Student: Which two sequences are we starting from?

Tutor: The target is a DUF4252 domain-containing protein from Prevotellaceae, and the chain shown may be only one domain of it. The binder is a nanobody, a single antibody domain that reaches its target mainly through three loops, CDR1, CDR2 and CDR3. Residues are numbered straight along each chain, not by an antibody scheme.

Target sequence: MLLLMAVMATATALAQGDLKTGKAFEQYGHAKGCKMVELHDTRLKGYKLKVYKSLTYKKYGENIATLLKEDRKRAKKIREVVENGRIVSGYYMMPAEEKNINRYILFSNTDSNRGAVIYIEGNLSPQDIMSICYSK
Starting nanobody: QVQLQESGGGLVQAGGSLRLSCAASGSSSVIPGMGWYRQAPGKQREFVAISFGDSISKAGSVKGRFTISRDNAKNTVYLQMNSLEPEDTAVYYCNVRGLFRDYWGQGTQVTVSA

The two are predicted to dock like this:
């Protein structure tokens, strides 16, 4: 029983393990000056989300940007703003792991240290992501 | 950017009720969460309740007594506070969890007399 629980926990930890940005939630989710939210099977603006993870941080923006840059290499860029060689904001569609389930990373820094990173998983198009990011 | 209007605080006797409101305006993106924190004199700010997505979370000390609700069309969150106790005396702060950053209200005083 306990060995099966340990294996299941390890497998669960790897569910999003192909994404370097996933490490930001693990490394900084409980850090001082950071706030993490993780929800499953929820709705935002009427859109069904299988996973919603957000991390708002007052430190570590450069570290989180470094993790994002690795994932960005495999991403479809929905939108990106770069200033002085730094990604200020970016909305990225990651390669799908499951049919009809898309994975998105949303990133926005207010400065080099402060910002937010969000992981969204669900049956959502890039247009739906733009609707979430730009309230009308 | 985001502006918050809080209302509904005041003085009430123990066992009484108050309803707090907080309306958010000026957001350029969806507001995933809205909720309430409180700060009693000499204490740190503590969590009370939040509505985030479809989920509601409440501190154990207010469970069964406080109810949080949202009107998404108005970007307004409400806190119905019933069976108030003197220990609920605090400044209550609206917390708006925007997609990329938080916003905080200026606070409203709730005072519960014995």
């Amino acid at each position: 029983m306990l060995l099966l629980m340990a294996v299941m926990a390890t497998a669960t930890a790897l569910a999003q393990g192909d994404l370097k940005t996933g490490k930001a939630f693990e490394q900084y989710g409980h850090a001082k000056g950071c706030k993490m939210v993780e929800l499953h099977d929820t709705r935002l603006k009427g859109y069904k989300l299988k996973v919603y993870k957000s991390l708002t941080y007052k430190k570590y923006g450069e570290n989180i940007a470094t993790l994002l840059k690795e994932d960005r290499k495999r991403a479809k860029k929905i939108r990106e703003v770069v200033e002085n060689g730094r990604i200020v904001s970016g909305y990225y569609m990651m390669p799908a792991e499951e049919k009809n389930i898309n994975r998105y990373i949303l990133f926005s820094n207010t400065d080099s240290n402060r910002g937010a990173v969000i992981y969204i998983e669900g049956n959502l198009s890039p247009q739906d992501i733009m609707s979430i990011c730009y309230s009308k | 950017q985001v502006q918050l209007q809080e209302s509904g605080g005041g003085l009430v006797q123990a066992g009484g009720s108050l309803r707090l409101s907080c309306a958010a305006s000026g957001s350029s993106s969806v507001i995933p969460g809205m909720g309430w924190y409180r700060q009693a004199p000499g204490k740190q700010r503590e969590f009370v309740a939040i509505s985030f997505g479809d989920s509601i979370s409440k501190a154990g000390s207010v469970k069964g007594r406080f109810t949080i609700s949202r009107d998404n069309a108005k970007n307004t969150v409400y806190l119905q506070m019933n069976s108030l106790e003197p220990e609920d005396t605090a400044v209550y702060y609206c917390n708006v969890r925007g997609l990329f950053r938080d916003y905080w209200g200026q606070g409203t005083q709730v005072t519960v007399s014995a």

Student: What does the nanobody face on the target?

Tutor: Mostly strands, with greasy residues such as V37, L39, L106, A116 and I118, the aromatic Y52 and Y91, and positive charges at K35, R43 and K45. Alongside lies the chain's end, with I132, C133 and S135. In the model, CDR1 lies along that end, CDR2 covers V37 to R43, and CDR3 reaches from K35 to I118. Every structure and outcome here is computed from modelled interfaces; no experiment has tested any of it.

Student: Take CDR1 first. Describe the predicted binding consequence of V30S.

Tutor: Decline, and a large one. In the parent, the binder's V30 packs against the target's I132 and pairs with it backbone to backbone. S30 keeps both contacts and even adds a side-chain hydrogen bond to I132's backbone. The likely cost is greasy surface: serine is smaller and more polar than valine. The parent keeps V30.

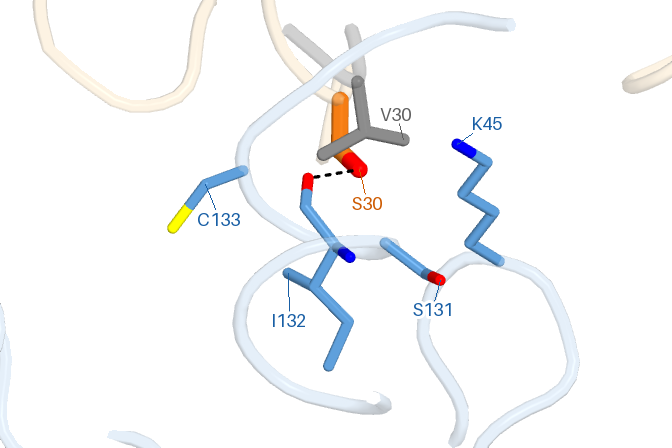
V30S, with the old side chain in gray, the new one in orange, and the target's K45, S131, I132 and C133 in blue. Only one of the repeated predictions is pictured each time, with dashes for its possible hydrogen bonds; the text counts only contacts that most of the models share.

Student: Now CDR3. Would you expect L99V to help this binder engage the target?

Tutor: No, it should hinder engagement badly, by the prediction. The binder's L99 sits against the target's I118, I132 and C133, a greasy patch. With V99 the model no longer settles on a trustworthy placement, so there are no new contacts to read. Valine is greasy too, but shorter, so it may fill the patch less well. L99 stays.

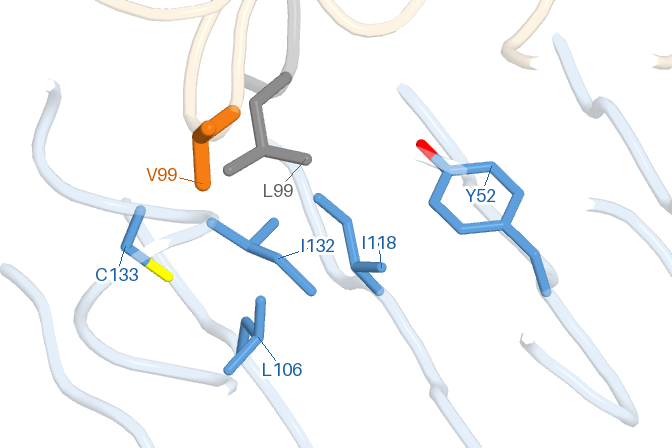
L99V beside the target's Y52, L106, I118, I132 and C133.

Student: Over to CDR2. Suppose F52S were present. Would this binder become a poorer binder of the target?

Tutor: Yes, a much poorer one is predicted. The parent's F52 lies on the target's V37, L39 and Y52. S52 leaves the complex without a reliable modelled pose. A small polar side chain probably can't replace the broad greasy contact of a phenyl ring. F52 remains in the parent.

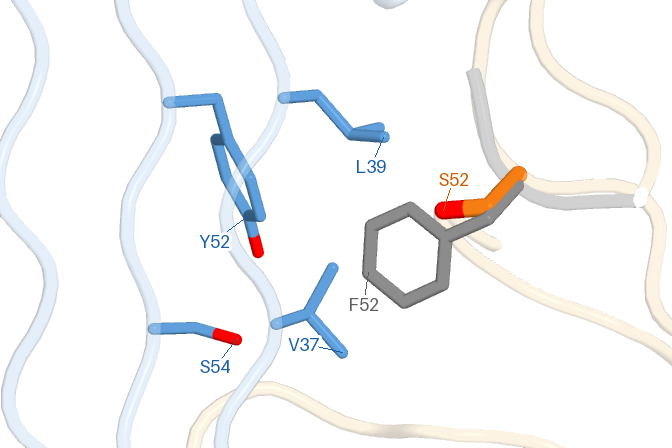
F52S, laid onto the earlier design's pose, near the target's V37, L39, Y52 and S54.

Student: Back to position 99, this time going larger. If we make L99Y, do we lose affinity?

Tutor: Yes, predicted affinity falls a long way. L99's contacts with the target's I118, I132 and C133 have no dependable replacement, because the model can't place the Y99 version with confidence. Tyrosine is bulkier and carries a polar hydroxyl. Set beside L99V, this suggests the patch is fussy about size in both directions. The parent still has L99.

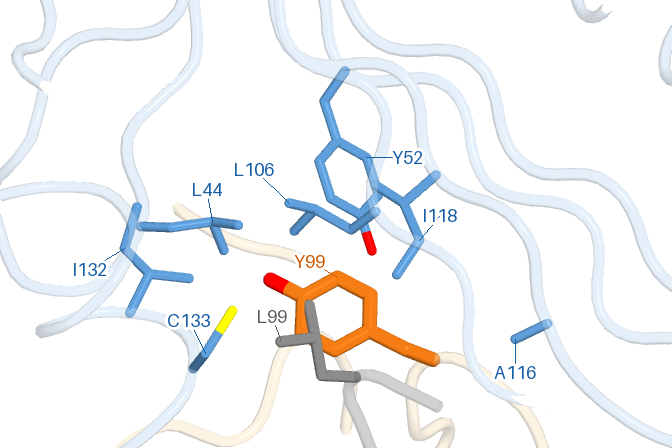
L99Y, laid onto the earlier design's pose, among the target's L44, Y52, L106, A116, I118, I132 and C133.

Student: And position 30 again, in CDR1. Should I expect V30P to leave binding to the target intact, or change it?

Tutor: Change it, much for the worse, according to the prediction. V30 both packs on the target's I132 and pairs with its backbone, and with P30 no confident arrangement survives. Proline has no backbone N-H and holds its chain stiffly, so that pairing may be hard to keep. V30 stays.

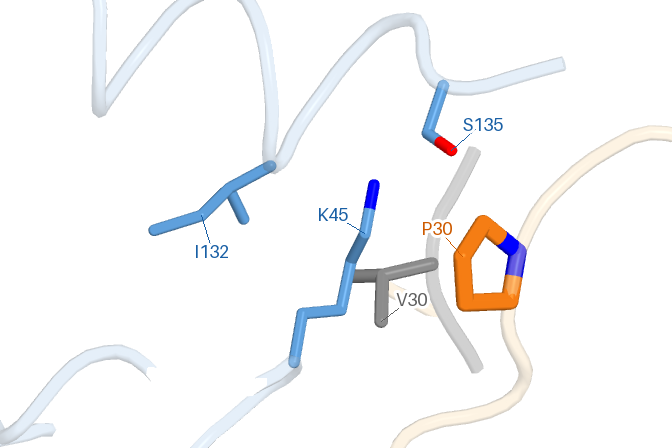
V30P near the target's K45, I132 and S135.

Student: Return to CDR2. Describe the predicted consequence of F52Y.

Tutor: Improvement. The binder's Y52 keeps all of F52's packing on the target's V37, L39 and Y52, and adds a hydrogen bond to the target's own Y52. The swap adds a single hydroxyl to the same ring, so that extra bond is the likely source of the gain. F52Y is carried forward, and the parent now has Y52.

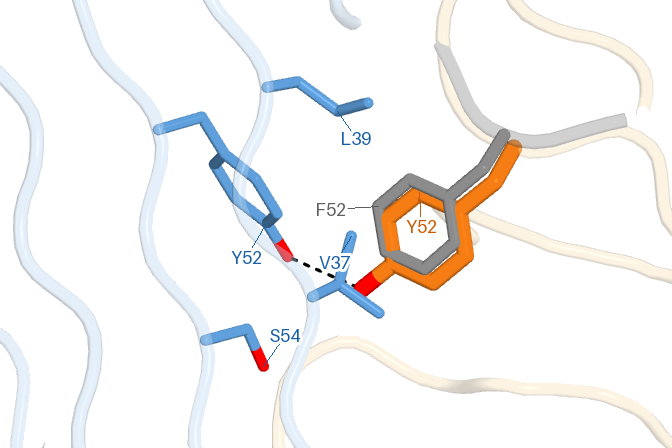
F52Y facing the target's V37, L39, Y52 and S54.

Student: The same swap is possible in CDR3. Would you expect F100Y to help this binder engage the target?

Tutor: No, it should hinder engagement severely, by the prediction. F100 is buried among the target's Y91, L106, S108, A116 and I118. Y100 holds on to only S108 and A116, and its neighbor L99 loses I132. Here the hydroxyl gains no hydrogen bond, and it probably sits poorly in such greasy surroundings. The parent keeps F100.

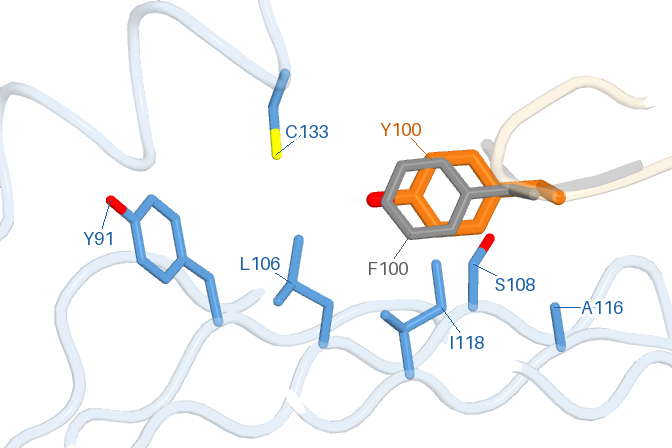
F100Y among the target's Y91, L106, S108, A116, I118 and C133.

Student: In CDR1, suppose S28D were present. Would this binder become a poorer binder of the target?

Tutor: No, about as good as before, as modelled. S28 meets the target's S135 through backbone pairing, and D28 does the same. The binder's V30 also gains a backbone hydrogen bond to S135, with no visible benefit overall. The contact doesn't use the side chain, which may be why changing it matters so little. With nothing gained, S28 stays in the parent.

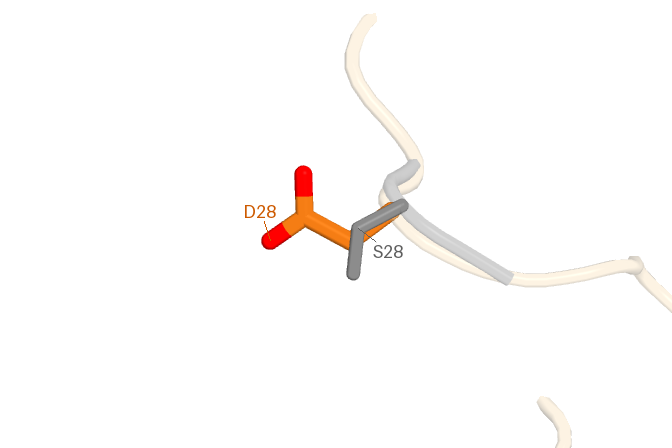
S28D, where no target residue is close enough to be drawn.

Student: Position 52 now holds tyrosine. If we make Y52W, do we lose affinity?

Tutor: Yes, the predicted affinity drops sharply. W52 still packs on the target's V37 and L39 but loses both the packing and the hydrogen bond to the target's Y52. Nearby, the binder's P32 picks up the target's Y52, while D54 stops packing on T42. The missing hydroxyl can't be the whole story, since F52 lacked it too; tryptophan's extra bulk may be the larger problem. Y52 stays.

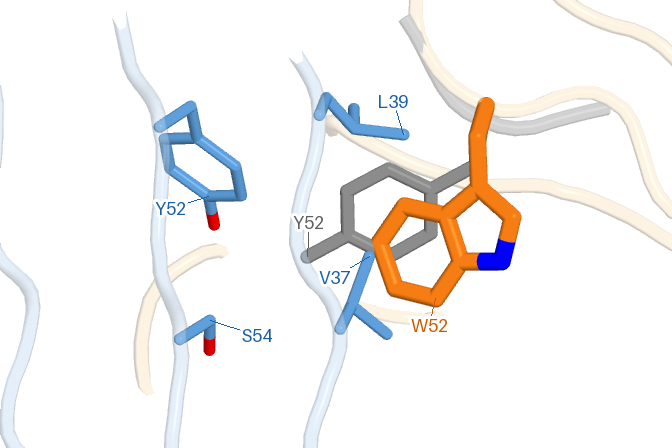
Y52W with the target's V37, L39, Y52 and S54.

Student: At the start of CDR1, should I expect S27Y to leave binding to the target intact, or change it?

Tutor: Change it, strongly for the worse, in the prediction. That is hard to account for, because S27 only grazes the target's S135 in the parent. With Y27 the model offers no placement worth trusting, so the contacts don't say why. The parent keeps S27.

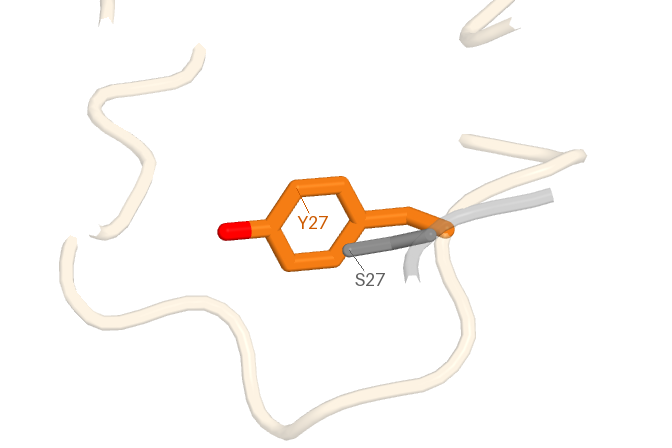
S27Y, laid onto the earlier design's pose, with no target residue close enough to be drawn.

Student: And in CDR3, describe the predicted consequence of R101Y.

Tutor: Decline, again a large one. R101 has no steady contact with the target to lose, and the Y101 version has no confident pose to inspect. The contacts leave this result unexplained. R101 stays.

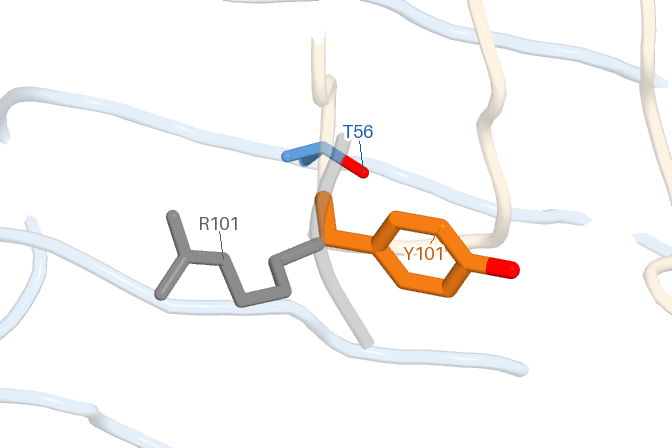
R101Y, laid onto the earlier design's pose, near the target's T56.

Student: Next to Y52 in CDR2 is a glycine. Would you expect G53L to help this binder engage the target?

Tutor: Yes, it should help, by the prediction. G53 has no side chain and only brushes the target's L39, T42, R43 and L44. L53 packs on L39, T42, L44 and Y52, and the binder's V30 gains contact with L44. There is a price: D54 loses a backbone hydrogen bond to T42 and a side-chain one to R43's backbone. The new greasy contact probably outweighs that. The parent now carries both Y52 and L53.

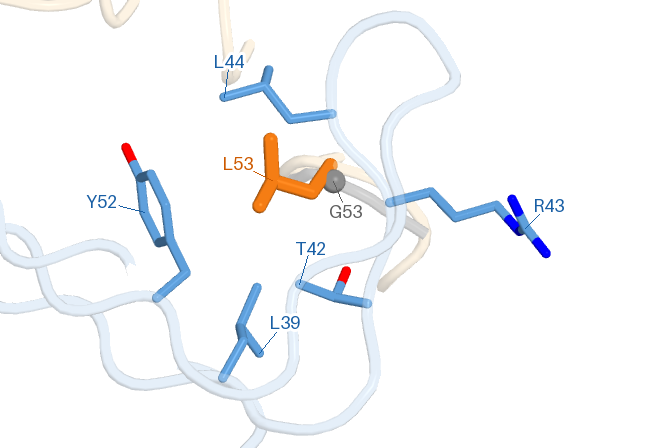
G53L over the target's L39, T42, R43, L44 and Y52.

Student: With that parent, suppose F100L were present. Would this binder become a poorer binder of the target?

Tutor: Yes, a poorer one is predicted. Oddly, L100 keeps every contact F100 had and adds the target's F107. Changes elsewhere are mixed: R97 gains a hydrogen bond to T56 and moves away from the like charge of K35, but V30 loses its backbone pairing with I132, and L53 loses T42. Losing the flat aromatic ring may also matter. F100 stays.

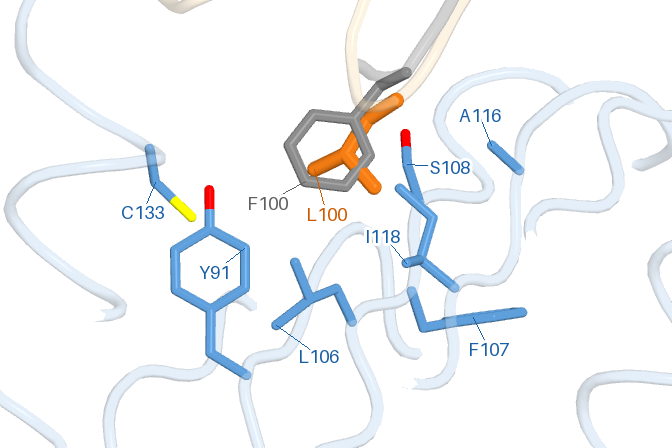
F100L among the target's Y91, L106, F107, S108, A116, I118 and C133.

Student: At the far end of CDR3, if we make D102W, do we lose affinity?

Tutor: Yes, a large loss of affinity is predicted. D102 forms a salt bridge with the target's K35. Tryptophan is uncharged and can't form one, and the W102 version has no dependable pose. Its bulk could also be at fault, so this swap alone doesn't settle the cause. D102 stays.

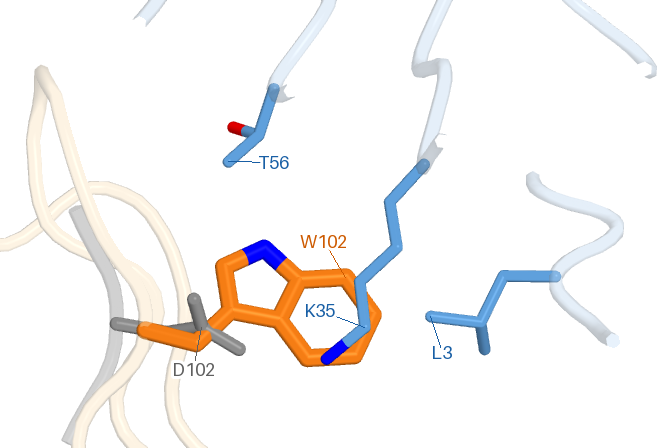
D102W, laid onto the earlier design's pose, near the target's L3, K35 and T56.

Student: Position 100 once more. Should I expect F100V to leave binding to the target intact, or change it?

Tutor: Change it, for the worse, as predicted. V100 still touches the target's S108 and A116 but gives up Y91, L106 and I118. In CDR1, S29 loses C133 and V30 loses its backbone pairing with I132, though V30 gains K45. Valine is probably too small to span what the ring covers. The parent keeps F100.

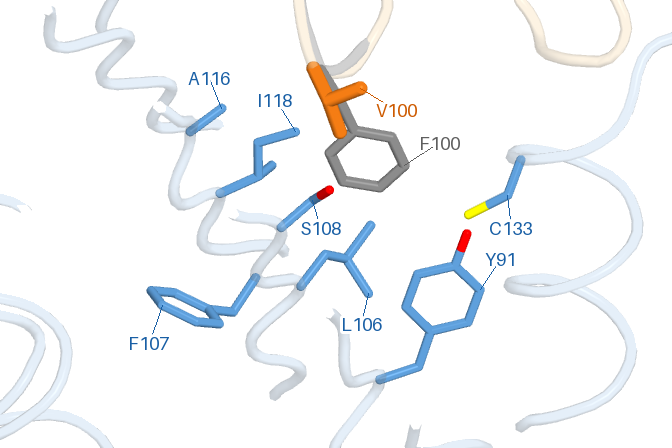
F100V among the target's Y91, L106, F107, S108, A116, I118 and C133.

Student: And position 102 with almost nothing there: describe the predicted consequence of D102G.

Tutor: Decline, and a large one. G102 has no side chain to bridge to the target's K35, and the model finds no confident pose. A bulky replacement and a minimal one both fail here, which fits the idea that the negative charge is what counts. D102 stays.

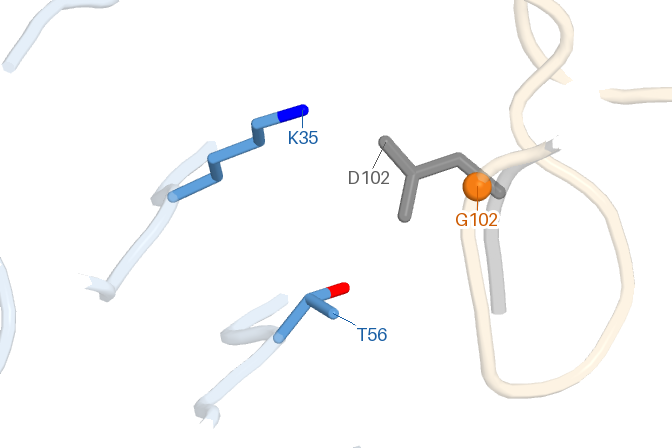
D102G, laid onto the earlier design's pose, near the target's K35 and T56.

Student: So which design ends up best?

Tutor: The parent with F52Y and G53L, which is predicted to bind far better than the starting nanobody.

Final nanobody: QVQLQESGGGLVQAGGSLRLSCAASGSSSVIPGMGWYRQAPGKQREFVAISYLDSISKAGSVKGRFTISRDNAKNTVYLQMNSLEPEDTAVYYCNVRGLFRDYWGQGTQVTVSA

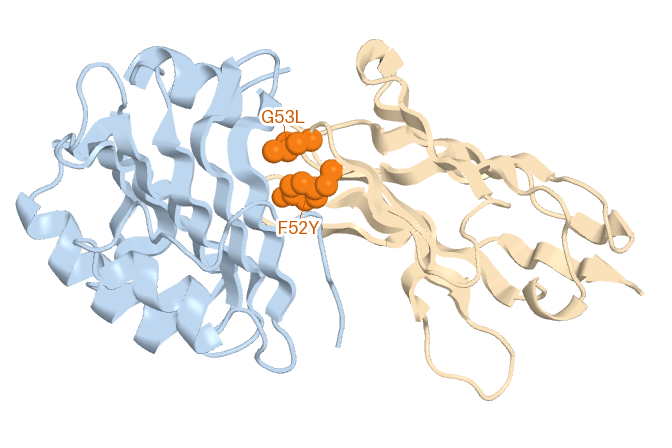
The whole final complex, with the target in pale blue, the binder in pale orange, and the side chains that differ from the start as orange spheres.

Student: What does this target want from a binder, then?

Tutor: The predictions favor a greasy interface pinned by a few polar contacts. In CDR3, position 100 wants phenylalanine against the target's Y91, L106 and I118: leucine and valine are worse, and tyrosine far worse. Position 99 wants leucine, neither shorter nor bulkier. Position 102 wants aspartate, most likely for its charge opposite K35.

In CDR2, position 52 wants an aromatic ring of moderate size, best with a hydroxyl that can reach the target's Y52; avoid serine and tryptophan. Position 53 rewards a greasy side chain over L39 and L44, though only leucine has been compared with glycine. In CDR1, position 30 wants valine, which combines greasy contact with backbone pairing to I132; avoid serine and proline. Position 28 tolerates a change from serine to aspartate.

Tyrosine at 27 or 101 is best avoided too, though the contacts don't show why. The broader lesson is that one hydroxyl can be predicted to help at position 52 and hurt at position 100, so judge a side chain by what it meets on the target.